# A minibinder on the strands of aegerolysin

The target is an aegerolysin from the fungal family Cordycipitaceae: MAYAQWVSVTIVNLVHTGLITVQDAQMIWGKFYEGENKNSEILPEQVNKTTVASGAQASVGASGRSDSSSGVEGSFSLFLGGQKICGVYFSCPWGDKWNDFQLKDYDAATSPYSITTSPINRDSGALGNVTVTVLSR

The starting binder has 63 residues: QLPPFSSRSRYYLDIFKDFSEGLKAFLEFLKEQGVDPQEITREEKDAYMEEFYKKYPDLFKPV

Computed backbone of the complex, before any changes:
Amino acid sequence: MAYAQWVSVTIVNLVHTGLITVQDAQMIWGKFYEGENKNSEILPEQVNKTTVASGAQASVGASGRSDSSSGVEGSFSLFLGGQKICGVYFSCPWGDKWNDFQLKDYDAATSPYSITTSPINRDSGALGNVTVTVLSR
Amino acid sequence: QLPPFSSRSRYYLDIFKDFSEGLKAFLEFLKEQGVDPQEITREEKDAYMEEFYKKYPDLFKPV
Repeated sequence: MAYAQWVSVTIVNLVHTGLITVQDAQMIWGKFYEGENKNSEILPEQVNKTTVASGAQASVGASGRSDSSSGVEGSFSLFLGGQKICGVYFSCPWGDKWNDFQLKDYDAATSPYSITTSPINRDSGALGNVTVTVLSR
Repeated sequence: QLPPFSSRSRYYLDIFKDFSEGLKAFLEFLKEQGVDPQEITREEKDAYMEEFYKKYPDLFKPV
């Protein structure tokens, strides 16, 4: 296995109407990848073409680079109907350091949307598969 | 003034008024300096973040 540090974020759109789009994809460390092939690097501008129709889902993958003792760290934003609804931050550092995954720029008290995640591996290793679910309040 | 960069805290997460806007601006700042963020140490990133803060303080939450 070539990649020990990775995350696959599956965005699930449970809002009755409206298109979720990914914007502002950014990589601090590592790369985005396409599909299930972590060798298939894609650039942030390709990630920014990701859309999730109402009732659908789509995934954004990121990993460390092969041949490198580096992890992966990056972010992207989710928009619905042209309005940012949250940022998504992920980190899988190299070594025996701890993972992180957070929803940013999201205030559950004021947002018209409920945005939740599946359980997060906050220890070492891969974040693995993380689901981010968006629904109306 | 800014907290030291740390892999666990990922202080980028808590210092900007708007996370995605702040991070995007910082990465562009590094690019303007001819710096690839993936080729510098965390300590070097901290130093650049301090310079970035001095230049664009309005992007940051009050300290």

Every structure and binding outcome described here is computed, and none has been measured.

Three binder helices lie against the target's strands and neighbouring loops. On helix 1, R10 hydrogen-bonds to target Y89, S91 and the W98 backbone, while D14 pairs with target K104. On helix 2, F19 rests against target S75, Y89 and K104, and L23 against target Q26 and I28. The binder's loop residue Q38 and helix 3 meet the region around target W29 and E73.

Each variant is built from and compared with the reference, the best design so far.

## L13M

The L13M form of the binder is predicted to grip the target more tightly. On helix 1, methionine keeps leucine's contact with target Y89 but loses a backbone hydrogen bond to target K104. The binder shifts, loosening contacts at its R10 and gaining a salt bridge from its K45 to target E73. A flexible side chain may permit this new seating. L13M is carried forward.

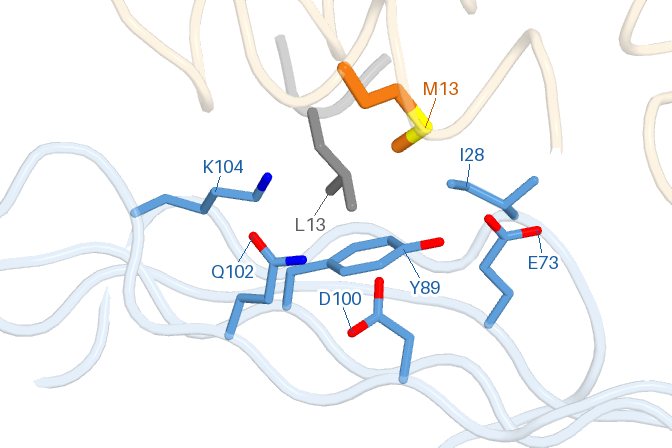
L13M near target I28, Y89 and K104, with the old side chain gray, the new one orange and target residues blue. Dashes in these pictures mark polar contacts in a single prediction; the discussion ignores those that don't recur across predictions.

## D14W and Q38L

Consider D14W with Q38L, which together hurt predicted binding severely. The binder can no longer be placed reliably. The changes remove helix 1's salt bridge to target K104 and a loop amide suited to hydrogen bonding with target G30 and R65. Either loss could be responsible.

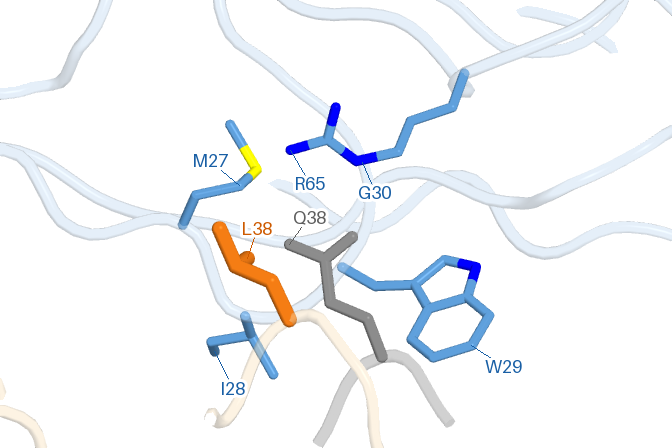
Q38L beside target W29, G30 and R65.

## E43A

The E43A change is about neutral for predicted binding. Neither side chain at this helix 3 position engages the target steadily, which probably explains the indifference. The reference keeps E43.

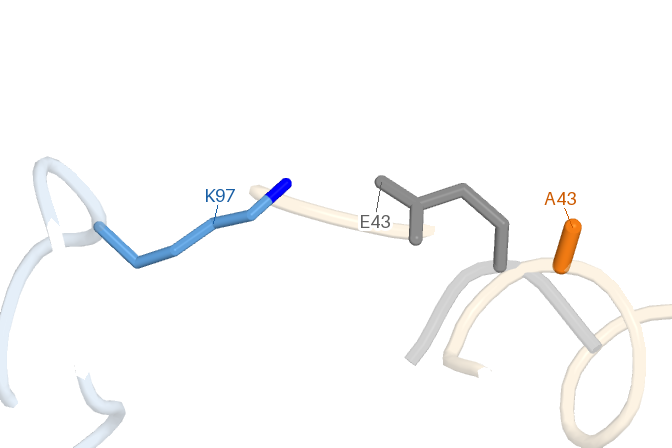
E43A with target K97.

## K17N and E43R

The binder carrying K17N and E43R roughly matches the reference in modelled binding. Loop position 17 only grazes target D105 before and after, and position 43 still finds no steady partner. Binder Q38 loses its hydrogen bond to target R65 at no evident cost. Neither change is kept.

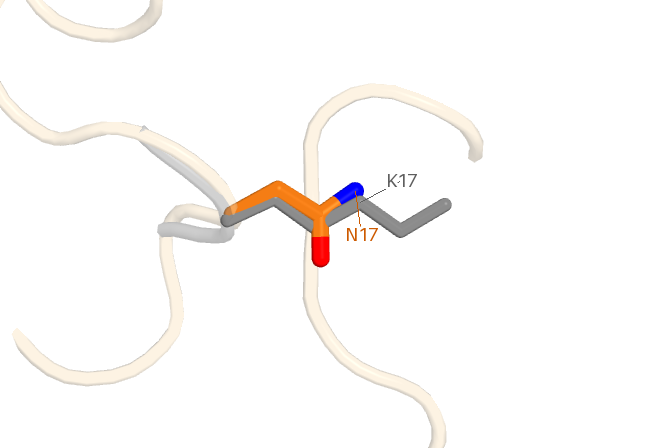
K17N, with no target residue near enough to draw.

## M13I

Think of M13I as a predicted downgrade to binding. Isoleucine still touches target Y89 and restores the backbone bond to target K104, but binder S20 trades its contacts with target D24 and Q26 for one with D105. Since leucine and isoleucine both trail methionine, the site may prefer an unbranched chain. M13 stays.

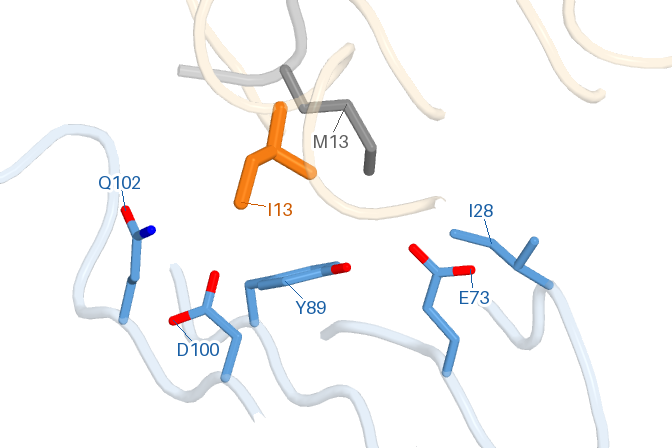
M13I near target I28, Y89 and D100.

## S20A

The S20A form is expected to hold the target more tightly. This helix 2 position gives up a hydrogen bond to target K84 while keeping its contact with target D24 and its backbone bond to target Q26. Elsewhere, binder R10 pairs with target D100, and binder L27 meets target I28. Alanine favors helices and may help this one settle. S20A joins the reference.

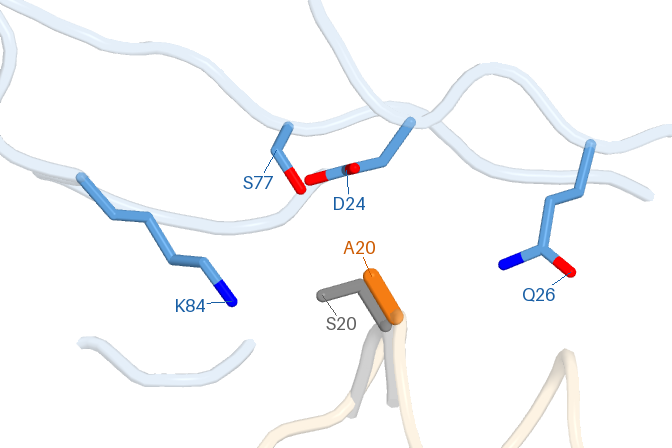
S20A among target D24, Q26, S77 and K84.

## D18E and P37M

Take D18E with P37M, a pair that greatly harms predicted binding. No dependable bound arrangement emerges. In the reference, loop residue D18 forms a salt bridge with target K84, and loop residue P37 leans on target I28. A longer acid could misalign the bridge, or losing proline could slacken its loop, but the effects cannot be separated. Both are discarded.

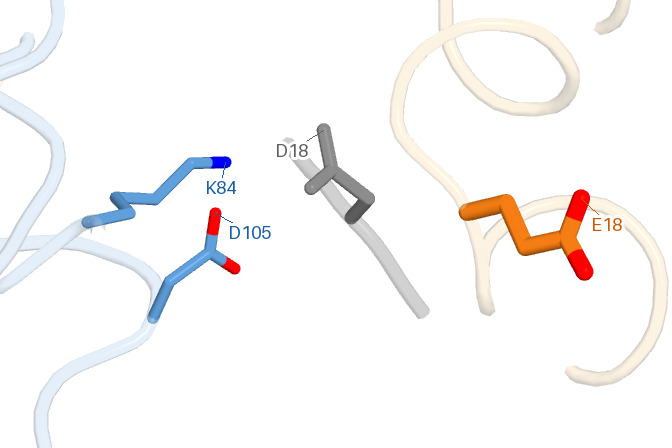
D18E near target K84 and D105, with the variant laid onto the earlier design's pose.

## F5N

The F5N change sharply weakens predicted binding. This loop phenylalanine has no steady target contact in the reference, and asparagine merely brushes target W98. Yet the binder shifts, parting its R10 from target D100 and its L27 from target I28. The contacts at position 5 do not explain so large a loss. F5 stays.

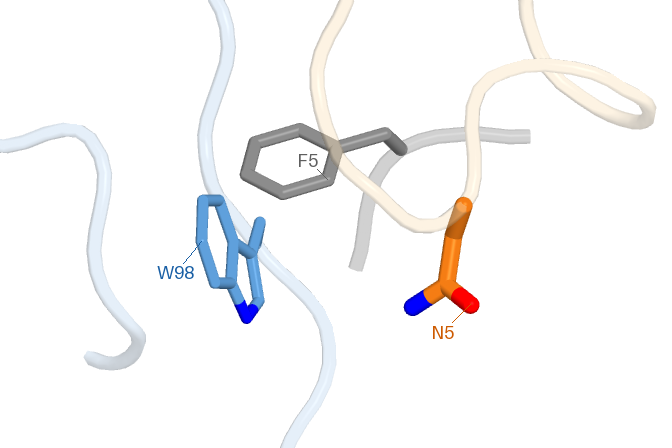
F5N near target W98, with the old binder laid onto the new pose.

## K24R and R42W

With K24R and R42W, the binder outperforms the reference in computed binding. On helix 2, R24 keeps the backbone bond to target Q26 and adds a salt bridge to target D24. On helix 3, where R42 has no steady partner in the reference, tryptophan lies against target W29, E73, P93 and K97, a surface that plausibly suits a broad ring. Binder R10 also exchanges its salt bridge for hydrogen bonds to target S91 and the W98 backbone. Neither change can claim the gain alone, and both are carried forward.

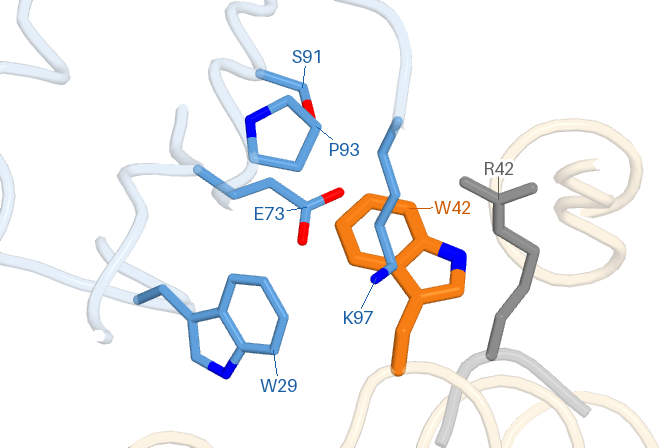
R42W with target W29, E73, P93 and K97.

## D18T

D18T amounts to a downgrade in predicted binding. Threonine scarcely reaches target K84 and D105, and binder P37 loses touch with target I28. The salt bridge to target K84 appears to be worth more than relief from the like charge of target D105. D18 is retained.

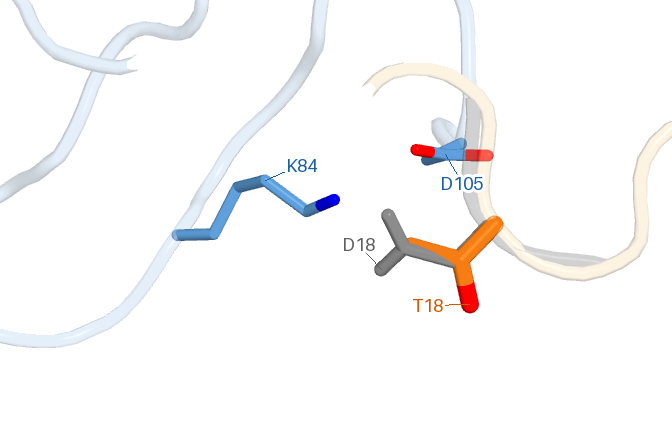
D18T beside target K84 and D105.

## R10K

The R10K form is predicted to grip less tightly. Lysine makes a salt bridge with target D100 but lacks arginine's hydrogen bonds to target S91 and the W98 backbone, and binder P37 leaves target I28. Positive charge alone seems unable to replace the forked guanidinium group, so R10 remains.

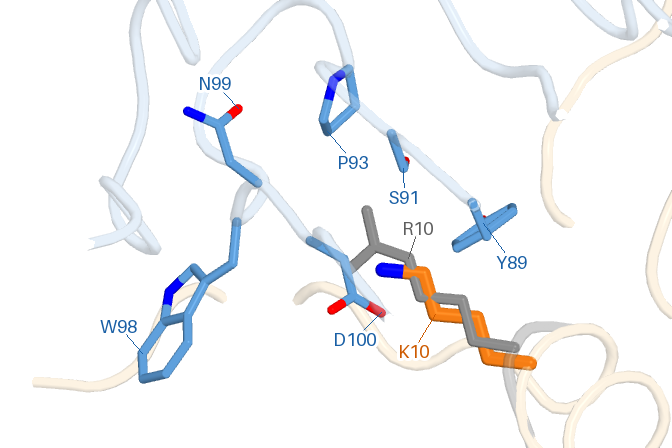
R10K near target S91, W98 and D100.

## Q38M

Now consider Q38M, which badly hurts modelled binding. Methionine still rests on target W29 but loses the hydrogen bonds to the backbone of target I28 and G30. Binder R10 also loses its bond to target W98, and binder W42 its contact with target P93. Similar size is apparently no substitute for the amide, and Q38 stays.

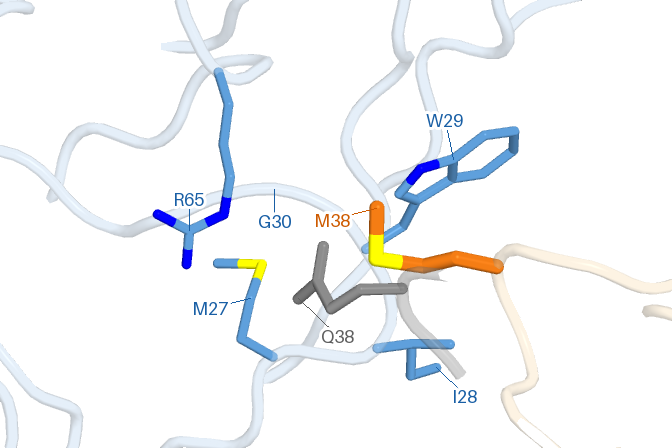
Q38M beside target I28, W29 and G30.

## L27M

The L27M change causes a large drop in predicted binding. Leucine on helix 2 only skims target Q26, M27 and I28, whereas methionine presses against target I28. These contacts offer no clear reason for the drop. The reference keeps leucine.

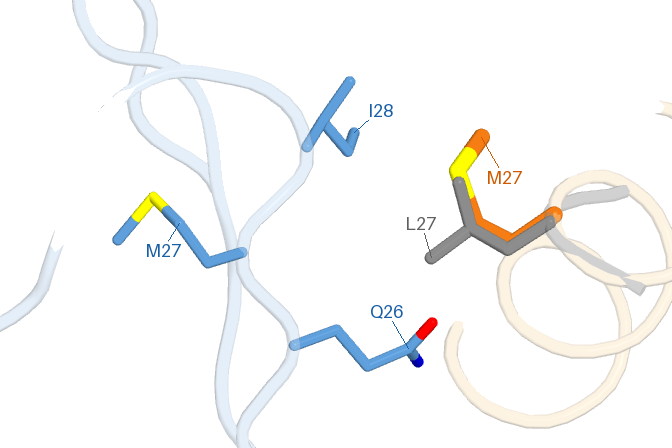
Binder L27M facing target Q26, M27 and I28.

## R10H

The binder carrying R10H falls far short of the reference in expected binding. Histidine keeps the contact with target D100 but makes no hydrogen bond to target S91 or W98. Shorter than lysine and mostly uncharged, it also forms no compensating salt bridge, which may explain the steeper loss. R10 again remains.

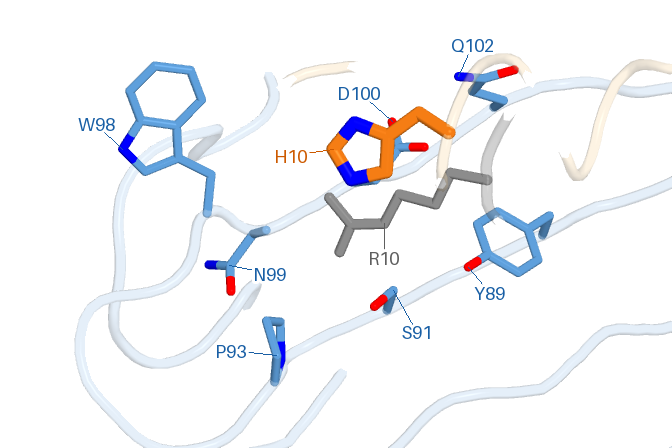
R10H near target S91, W98 and D100.

## R24Y

Think of R24Y as a major downgrade to predicted binding. The backbone bond to target Q26 survives, but the salt bridge to target D24 disappears, as do the links from binder R10 to target S91 and binder P37 to target I28. A flexible cation probably suits this acidic neighbour better than a neutral ring does. The change is dropped.

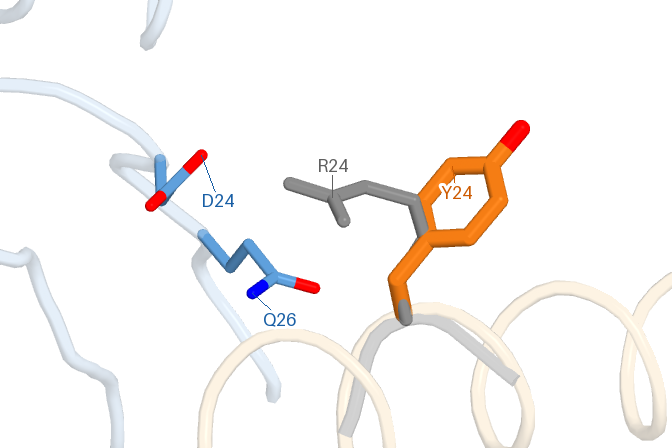
Binder R24Y beside target D24 and Q26.

## Q38D and W42H

The form with Q38D and W42H is computed to grip far less tightly. Aspartate keeps contact with target W29 and G30 and gains a salt bridge to target R65, but loses the bond to the target's I28 backbone. Histidine only brushes target W29, P93 and K97. Either smaller side chain may fall short of its partners, and neither is kept.

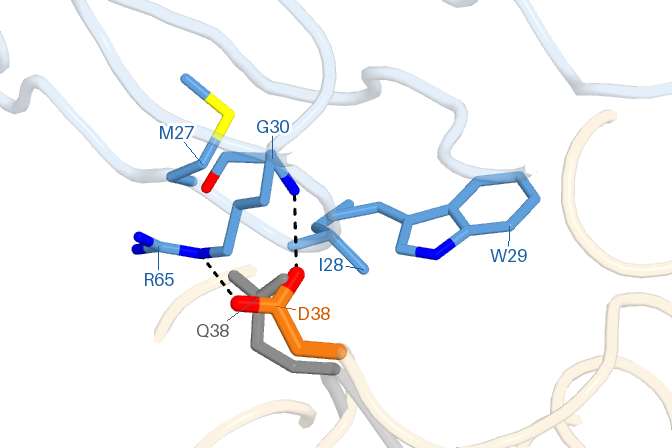
Q38D near target I28, W29, G30 and R65.

## The resulting design

The best design combines L13M, S20A, K24R and R42W: QLPPFSSRSRYYMDIFKDFAEGLRAFLEFLKEQGVDPQEITWEEKDAYMEEFYKKYPDLFKPV

It is predicted to bind far better than the starting design, and its interface is modelled with confidence.

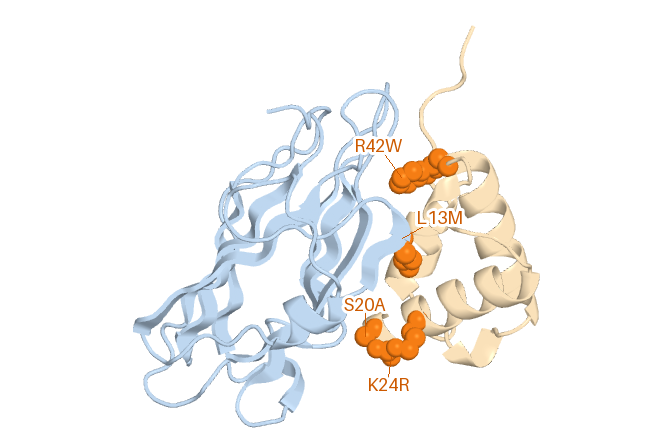
The final complex, with the target pale blue, the binder pale orange and side chains that differ from the start as orange spheres.

## What this target wants

The predictions favor a nonpolar core ringed by well-placed polar groups. Binder M13 and F19 cover target Y89, while binder L23 and P37 cover target I28. Flexible methionine is preferred at position 13 and small alanine at 20. Tryptophan at 42 fits the surface around target W29 and P93, although its benefit is seen only alongside K24R.

Around this core, the predictions favor arginine at binder position 10 for hydrogen bonds to target S91 and W98, and glutamine at 38 for the target backbone at I28 and G30. Binder D14, D18 and R24 supply opposite charges for target K104, K84 and D24, respectively.

Changes to avoid are those that remove these charge pairs or keep only a side chain's charge or size while sacrificing its hydrogen bonds. Light contact is also no guarantee of freedom. Position 43 tolerates the substitutions tried, but the predictions strongly favor keeping binder L27 and F5, the latter resting on target K97 and W98 in the final design.